# Fitting an antibody Fv to a DUF3572 protein

The target is a DUF3572 domain-containing protein from Sphingomonadales, possibly one domain of it: MPPAESNPANLRGSSDSPMTITALTALAWTLEDPARARRLLDLTGLTPETLRAGAGDPHILGAVLDFLAGHEPDLIACAAAIGVGPADLIRARDELQA

The starting binder is an antibody Fv: VH: QVQLQESGPGLVKPSETLSLTCTVSGFSVSGSSWHWVRQAPGKGLEWLGVIAPFGLAFYNTPFTSRLTISVDTSKNQFSLKLSSVTAADTAVYYCARMPLKDEPHWGQGTLVTVSS VL: EIVLTQSPDFQSVTPKEKVTITCRASQSVRNNLHWYQQKPDQSPKLLIKHISQLESGIPSRFSGSGSGTDFTLTINSLEAEDAATYYCQQGSNTGITFGQGTKLEIK

Co-folded model of the target and the binder:
Amino acid sequence: MPPAESNPANLRGSSDSPMTITALTALAWTLEDPARARRLLDLTGLTPETLRAGAGDPHILGAVLDFLAGHEPDLIACAAAIGVGPADLIRARDELQA
Amino acid sequence: QVQLQESGPGLVKPSETLSLTCTVSGFSVSGSSWHWVRQAPGKGLEWLGVIAPFGLAFYNTPFTSRLTISVDTSKNQFSLKLSSVTAADTAVYYCARMPLKDEPHWGQGTLVTVSS
Amino acid sequence: EIVLTQSPDFQSVTPKEKVTITCRASQSVRNNLHWYQQKPDQSPKLLIKHISQLESGIPSRFSGSGSGTDFTLTINSLEAEDAATYYCQQGSNTGITFGQGTKLEIK
Repeated sequence: MPPAESNPANLRGSSDSPMTITALTALAWTLEDPARARRLLDLTGLTPETLRAGAGDPHILGAVLDFLAGHEPDLIACAAAIGVGPADLIRARDELQA
Repeated sequence: QVQLQESGPGLVKPSETLSLTCTVSGFSVSGSSWHWVRQAPGKGLEWLGVIAPFGLAFYNTPFTSRLTISVDTSKNQFSLKLSSVTAADTAVYYCARMPLKDEPHWGQGTLVTVSS
Repeated sequence: EIVLTQSPDFQSVTPKEKVTITCRASQSVRNNLHWYQQKPDQSPKLLIKHISQLESGIPSRFSGSGSGTDFTLTINSLEAEDAATYYCQQGSNTGITFGQGTKLEIK
């Protein structure tokens, strides 16, 4: 049996929840803009190493979504860019922080 | 002005590792996300994965156990390694920058044949 | 995974006619649906982003429409140079998927 195709950072529709997949997609979007990425790190206290090591960690993903929720223009832009609604991002944050 | 060019061996033996490099000019490799997409002969486009800033890689589900994407900032390059290849991995491999705010850029593609 | 199903797989068309290609997503992709054109031995070329936004340099005979899960690419008055394979694509930076492609040939 080949190894499972699942990977915490890159799973879509296999072992990761829809909320985890949404959060990973939002993280990738957040990192595409250098100023936004810097704000993420500054406001969350996360480091590049912490993100790399813990991208699949619900608490880290929750912190990313919480960062977006705290700045409505970014929340709206992220939701539009990744094909969900702003409420979907809020719900994903709430589920990952539970 | 952004240009991407794939390079690497065109022939790889089964069970070995397929290794490709994309050289980026006109843009810093550190400043964007970079994608690999492949296309088997006569077939459709298949997204393999992306490397985002800070070395965060996201892989399509079928490839999560075999695929590594990495960046070499000193050479302004990003790379793909796909392990344990079979004939099913024969394809044209494209590197790409696919931002939605800006014009996308694709390499010309390089054919990799997996054969004994 | 979001599956994109295109219809038809293949179509042979007469120049100057209107062509429609459909793309159906297995779940809502909202406006994050894009269209590519690929000619033989060439890299894919983005035609339309976000359902209906024509890329710079793309002829106005191309248009896109749809919402949610059902999308359409339209070529009004087909030109010979439009013979190509067309792909819909969903996603922005991770979890990208492509439709299986629709090949257009000129009669």

Binder residues carry the label VH or VL, and all others belong to the target. Numbering runs sequentially along each chain. All structures and binding effects here are predicted by computation, and none has been measured.

The site is largely helical. VH CDR2 covers a hydrophobic patch that includes Leu31, Leu41, Pro48 and Leu51, and reaches Asn10 in the target's N-terminal loop. VH CDR1 meets Glu32, while the VL loops span Thr25, Ala28 and the stretch from Ala81 to Asp88.

Each step mutates the incumbent, the best design so far, and is judged against it. Mutations carry forward only when the variant becomes the incumbent.

## VL CDR3 and the edge of VH CDR2

Step 1. VL Ser92 hydrogen-bonds to the backbone of Ala81. What does VL S92R do?

Result: It is predicted to weaken binding and is dropped. The arginine loses the hydrogen bond and only grazes Thr25 and Ile82. A short side chain probably suits this close approach to the backbone better than a long, charged one.

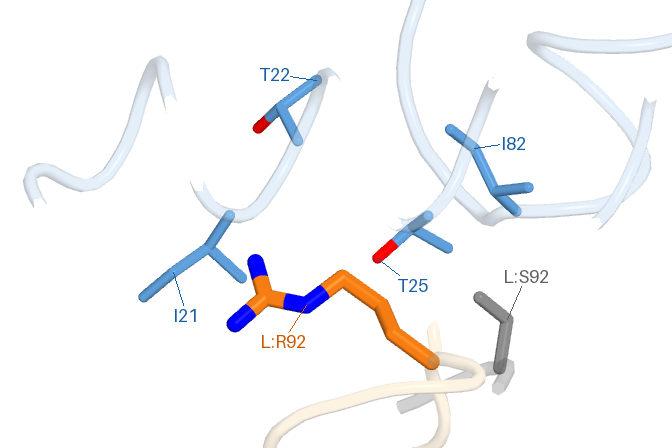
VL S92R near target Ile21, Thr25 and Ile82, with the old binder laid onto the new pose (old side chain gray, new one orange, target residues blue). Here and below, any dashes link polar atoms that lie close in one sampled model; the text counts only contacts that most of the models share.

Step 2. VH Tyr59 rests against Asn10 and forms a backbone hydrogen bond with it. How does VH Y59V fare?

Result: The mutation is predicted to be tolerated, without displacing the incumbent. Valine still touches Asn10, although the hydrogen bond disappears, as does the contact of VH Leu56 with Leu31. The aromatic ring seems dispensable.

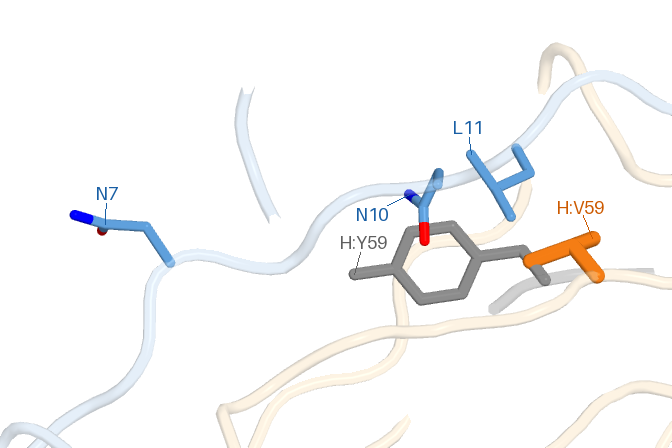
VH Y59V beside target Asn7, Asn10 and Leu11.

## The hydrophobic patch and its surroundings

Step 3. VH Phe54 nestles among Leu31, Ala37, Leu41, Pro48 and Leu51, with a backbone hydrogen bond to Arg52. VL Arg30 lies against Gly83 and Val84, bonds to the latter's backbone and forms a salt bridge with Asp88. VL Gly95 has no lasting contact. What follows from VH F54L with VL R30K and G95P?

Result: Predicted binding falls sharply, and the incumbent stays. No reliable pose emerges. Leucine may underfill the patch or proline may distort VL CDR3, but the three effects cannot be separated.

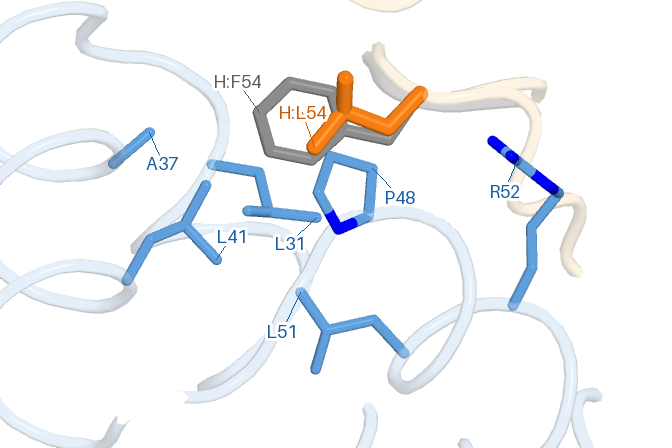
VH F54L laid onto the earlier pose, among target Leu31, Leu41, Pro48 and Leu51.

Step 4. VH Ser33 hydrogen-bonds to Glu32, and VH Phe54 occupies the hydrophobic patch. What if both grow, through VH S33H and F54W?

Result: The pair is predicted to be highly damaging and is discarded. The binder cannot be placed with confidence. Either larger ring could crowd its site, since a hydrophobic or hydrogen-bonding group must also have room to fit.

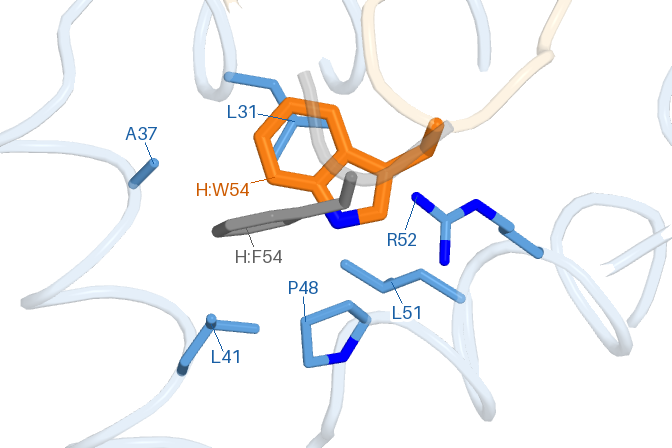
VH F54W with target Leu31, Leu41, Pro48 and Leu51.

Step 5. VL Asn93 touches Ala28 and hydrogen-bonds to its backbone. What is the effect of VL N93V?

Result: Predicted binding is essentially unchanged, so asparagine stays. Valine gives up the hydrogen bond but lies against both Ala28 and Trp29. The added nonpolar contact plausibly offsets the loss.

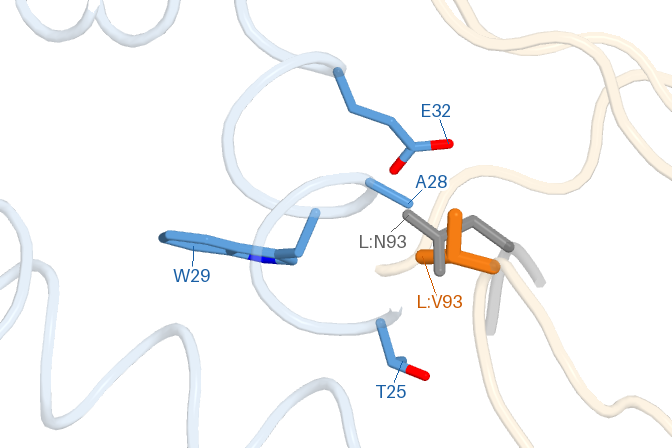
VL N93V beside target Thr25, Ala28, Trp29 and Glu32.

Step 6. VH Ser33 bonds to Glu32, and VH Tyr59 to Asn10. How do VH S33D and Y59H fare together?

Result: They are predicted to diminish binding greatly, and neither is kept. There is no dependable pose to inspect. Repulsion between the new aspartate and Glu32 is a reasonable guess, though this step does not isolate it.

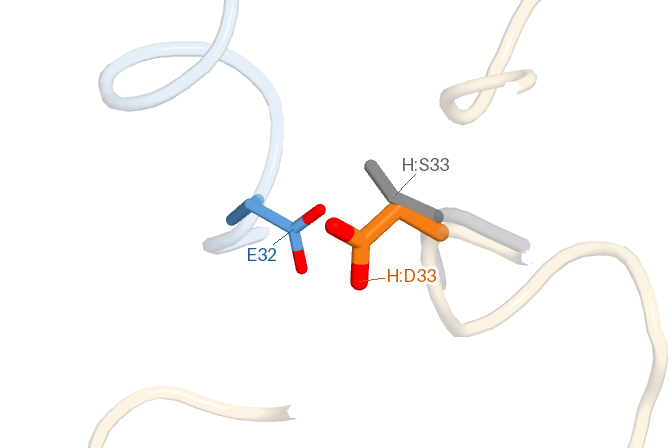
VH S33D laid onto the earlier pose, beside target Glu32.

Step 7. VH Leu56 contacts Leu27, Leu31 and Arg52, VH Tyr59 meets Asn10, and VL Ser92 bonds to Ala81. What happens with VH L56H and Y59K plus VL S92H?

Result: A large loss of binding is predicted, leaving the incumbent in place. The pose is uncertain. A polar histidine may sit poorly against the target's leucines, and extra bulk at VL position 92 may repeat the difficulty of step 1.

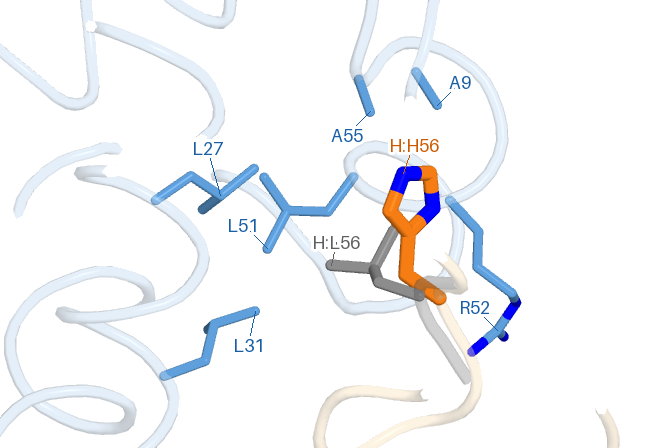
VH L56H laid onto the earlier pose, near target Leu27, Leu31, Leu51 and Arg52.

Step 8. VH Gly55 just brushes Arg52, while VH Tyr59 holds Asn10. What do VH G55A and Y59H do?

Result: The pair is predicted to be neutral and is not adopted. Alanine skims Ala4, Asn7, Ala9 and Arg52, histidine touches Asn10 without the hydrogen bond, and VL Asn93 loses its packing against Ala28. Tolerance of this histidine points toward VH S33D as the problem in step 6.

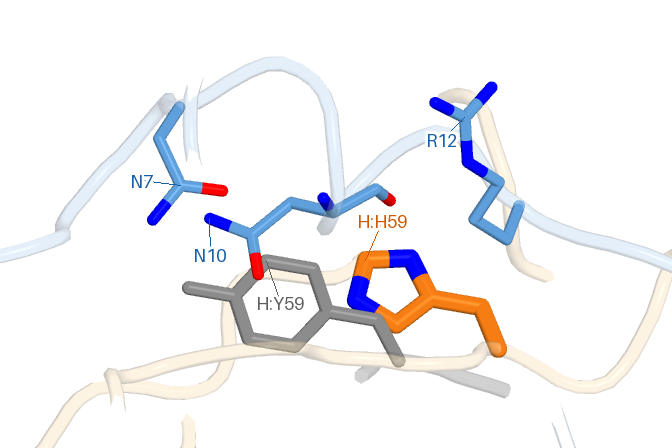
VH Y59H beside target Asn7, Asn10 and Arg12.

Step 9. VH Ser33 bonds to Glu32, VH Phe54 fills the patch, and VL Ser28 lightly touches Gly83. What comes of VH S33T and F54I with VL S28Y?

Result: The combination is predicted to weaken binding severely and is rejected. No trustworthy pose shows why. Threonine and isoleucine retain the general chemistry of the residues they replace, but both branch close to the backbone, so shape may matter. The tyrosine could also contribute.

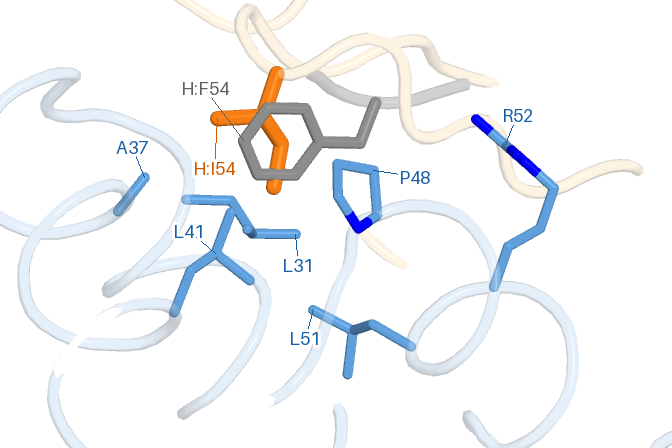
VH F54I among target Leu31, Ala37, Leu41, Pro48 and Leu51.

Step 10. VH Phe54 covers the patch, and VH Phe58 lies against Asn10, Leu24 and Ala28. How does the binder respond to VH F54G and F58R?

Result: Binding is predicted to diminish steeply, so both phenylalanines remain. The variant finds no convincing pose. Glycine presumably leaves the patch uncovered, while arginine brings charge to a partly nonpolar surface.

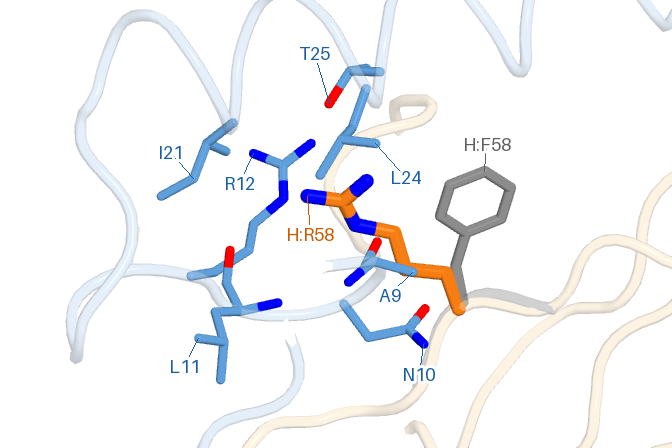
VH F58R laid onto the earlier pose, near target Asn10, Leu11, Arg12 and Leu24.

## The CDR1 loops and their neighbours

Step 11. VH Gly31 grazes Glu32, VL Arg30 engages Gly83, Val84 and Asp88, and VL Ser92 bonds to Ala81. What is expected of VH G31Q with VL R30V and S92K?

Result: The set is predicted to be damaging and is not retained. Its contacts cannot be assigned reliably. Valine cannot form the salt bridge, however, and lysine at VL position 92 resembles the arginine of step 1, so either could contribute.

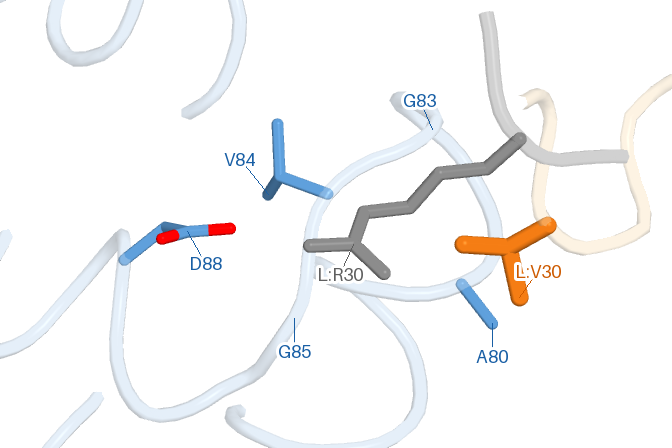
VL R30V near target Gly83, Val84 and Asp88.

Step 12. VH Ser33 offers a hydrogen bond to the acidic Glu32. What does VH S33K do on its own?

Result: It is predicted to weaken binding greatly, and serine stays. Despite the complementary charge, no credible pose forms. Together with the histidine, aspartate and threonine variants, this suggests a tight space suited to a very small, neutral side chain.

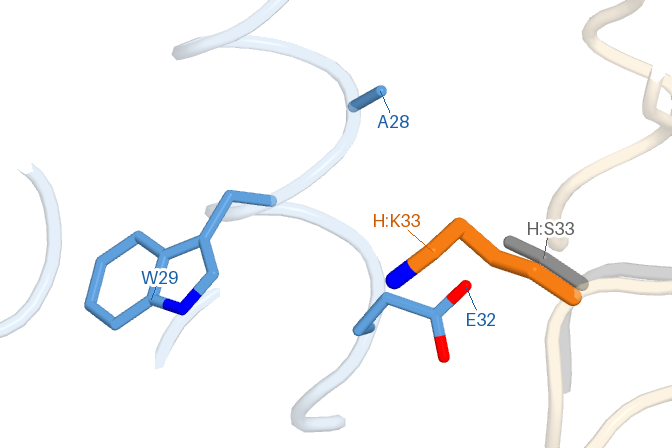
VH S33K laid onto the earlier pose, near target Ala28, Trp29 and Glu32.

Step 13. VH Phe58 contacts Asn10, Leu24 and Ala28, and VH Tyr59 also meets Asn10. What follows from VH F58V and Y59F?

Result: They are predicted to be tolerated, with no gain to carry forward. Valine makes no stable contact, and the new phenylalanine only skims Pro8 and Ser14. The pose shifts, bringing VH Ala52 against Ala28, VL Asn32 against Gly83 and VL Ser92 against Ile82, while VL Asn93 loses its packing with Ala28. The new contacts may compensate for those lost.

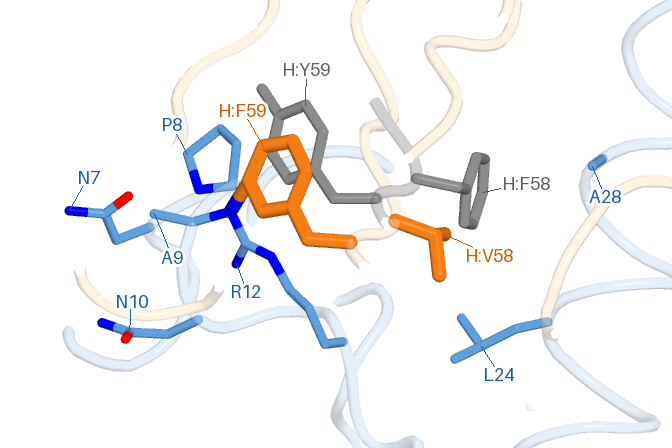
VH F58V and Y59F with target Pro8, Asn10, Leu24 and Ala28.

Step 14. VH Ser33 bonds to Glu32, VL Arg30 pairs with Asp88, and VL Asn31 brushes Ala80. How do VH S33R and VL R30H and N31F fare?

Result: The trio is predicted to be very damaging and is set aside, with its pose unresolved. Arginine probably fits VH position 33 no better than lysine does, and a mostly uncharged histidine would be a poorer partner for Asp88.

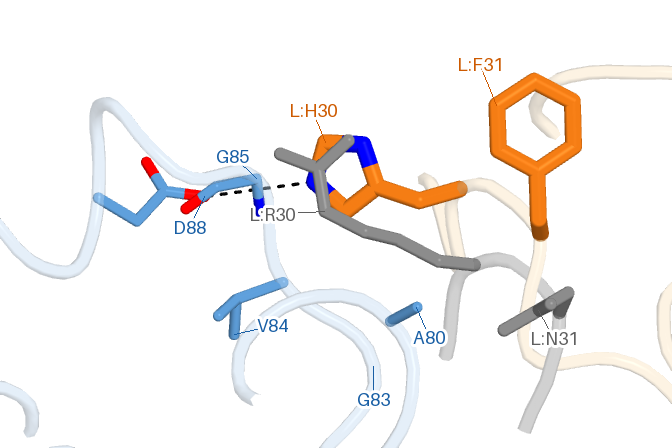
VL R30H and N31F near target Ala80, Gly83, Val84 and Asp88.

Step 15. VH Ser32 has no persistent contact with the target. What does VH S32G do?

Result: It is predicted to strengthen binding, and the variant becomes the incumbent. Glycine makes no lasting contact either, but the pose shifts so that VH Leu56 meets Leu11 and VH Leu100 meets Ala81. The effect appears indirect, perhaps because glycine allows the loop backbone to settle differently.

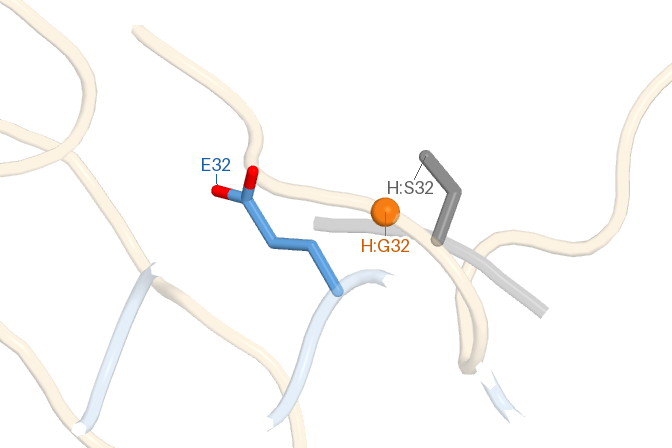
VH S32G with target Glu32.

## The surface around Ala28 and Ile82

Step 16. In the incumbent, VH Ala52 scarcely reaches Ala28, and VH Leu100 rests on Ala81. What happens with VH A52I and L100M?

Result: The pair is predicted to boost binding and joins VH S32G in the incumbent. Isoleucine sits against Ala28, while methionine spans Ala28, Trp29, Ala81 and Ile82. Elsewhere, VH Thr68 gains contact with Asn7 and VH Leu56 loses Leu27. Longer nonpolar side chains probably fill spare room against the helices, though neither mutation can be credited alone.

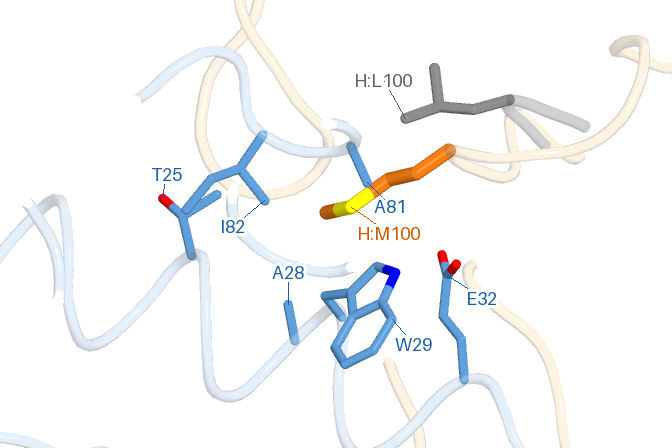
VH L100M among target Ala28, Trp29, Ala81 and Ile82.

Step 17. VL Arg30 now touches Val84 and pairs with Asp88, VL Asn32 bonds to the backbone of Ile82, and VL Gly95 grazes Arg12. What do VL R30K, N32S and G95S do?

Result: Together they are predicted to be advantageous, and all enter the incumbent. Lysine keeps the salt bridge and lies against Val84 and Asp88, though near the like-charged Arg91. VL Ser32 only brushes Ile82 and Gly83, and VL Ser95 skims Ile21.

Across the interface, VH Tyr59 and VH Thr64 settle against Arg12, the latter adding a backbone hydrogen bond. VH Phe58 releases Arg12, VH Thr68 leaves Asn7, and VH Tyr59 loses its backbone bond to Asn10. The local contacts do not clearly explain the gain, which may come from this rearrangement. The outcome also makes VL R30K a less likely culprit in step 3.

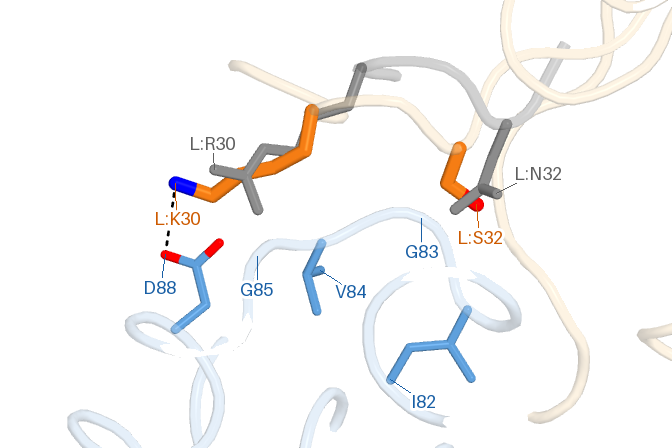
VL R30K and N32S near target Ile82, Gly83, Val84 and Asp88.

## The whole interface

The best design carries VH S32G, A52I and L100M with VL R30K, N32S and G95S. It is predicted to bind far more strongly than the starting Fv, and its interface is modelled with confidence.

Its sequence is: VH: QVQLQESGPGLVKPSETLSLTCTVSGFSVSGGSWHWVRQAPGKGLEWLGVIIPFGLAFYNTPFTSRLTISVDTSKNQFSLKLSSVTAADTAVYYCARMPMKDEPHWGQGTLVTVSS VL: EIVLTQSPDFQSVTPKEKVTITCRASQSVKNSLHWYQQKPDQSPKLLIKHISQLESGIPSRFSGSGSGTDFTLTINSLEAEDAATYYCQQGSNTSITFGQGTKLEIK

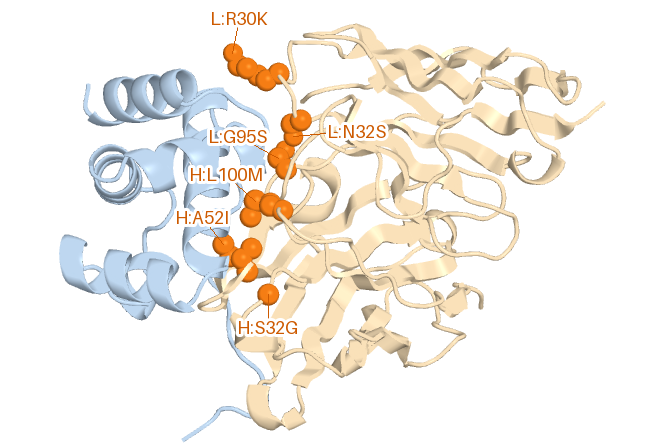
The final complex, with the target pale blue, the binder pale orange and side chains that differ from the start as orange spheres.

The predictions favor a hydrophobic centre, with VH Phe54 against Leu31, Leu41, Pro48 and Leu51, flanked by VH Pro53 and VH Leu56. Every variant replacing VH Phe54 fares much worse, although each also carries other mutations. Ala28, Trp29 and Ala81 appear to suit nonpolar side chains with some reach, supplied jointly by VH Ile52 and VH Met100.

Around that centre, they favor small polar residues: VH Ser33 for Glu32, with glycine just before it, VL Ser92 for the backbone at Ile82, and VL Thr94, never varied, for Thr25. A positive charge at VL position 30 complements Asp88. Along the target's N-terminal loop, VH Gly55 and VH Ala57 make backbone hydrogen bonds, while VH positions 58 and 59 accept some substitutions, as does VL position 93 beside Ala28.

The predictions argue against bulk or charge at VH position 33 and long, basic side chains at VL position 92. Less directly, they discourage reshaping VH Phe54, making VH Leu56 polar or giving up the salt bridge to Asp88.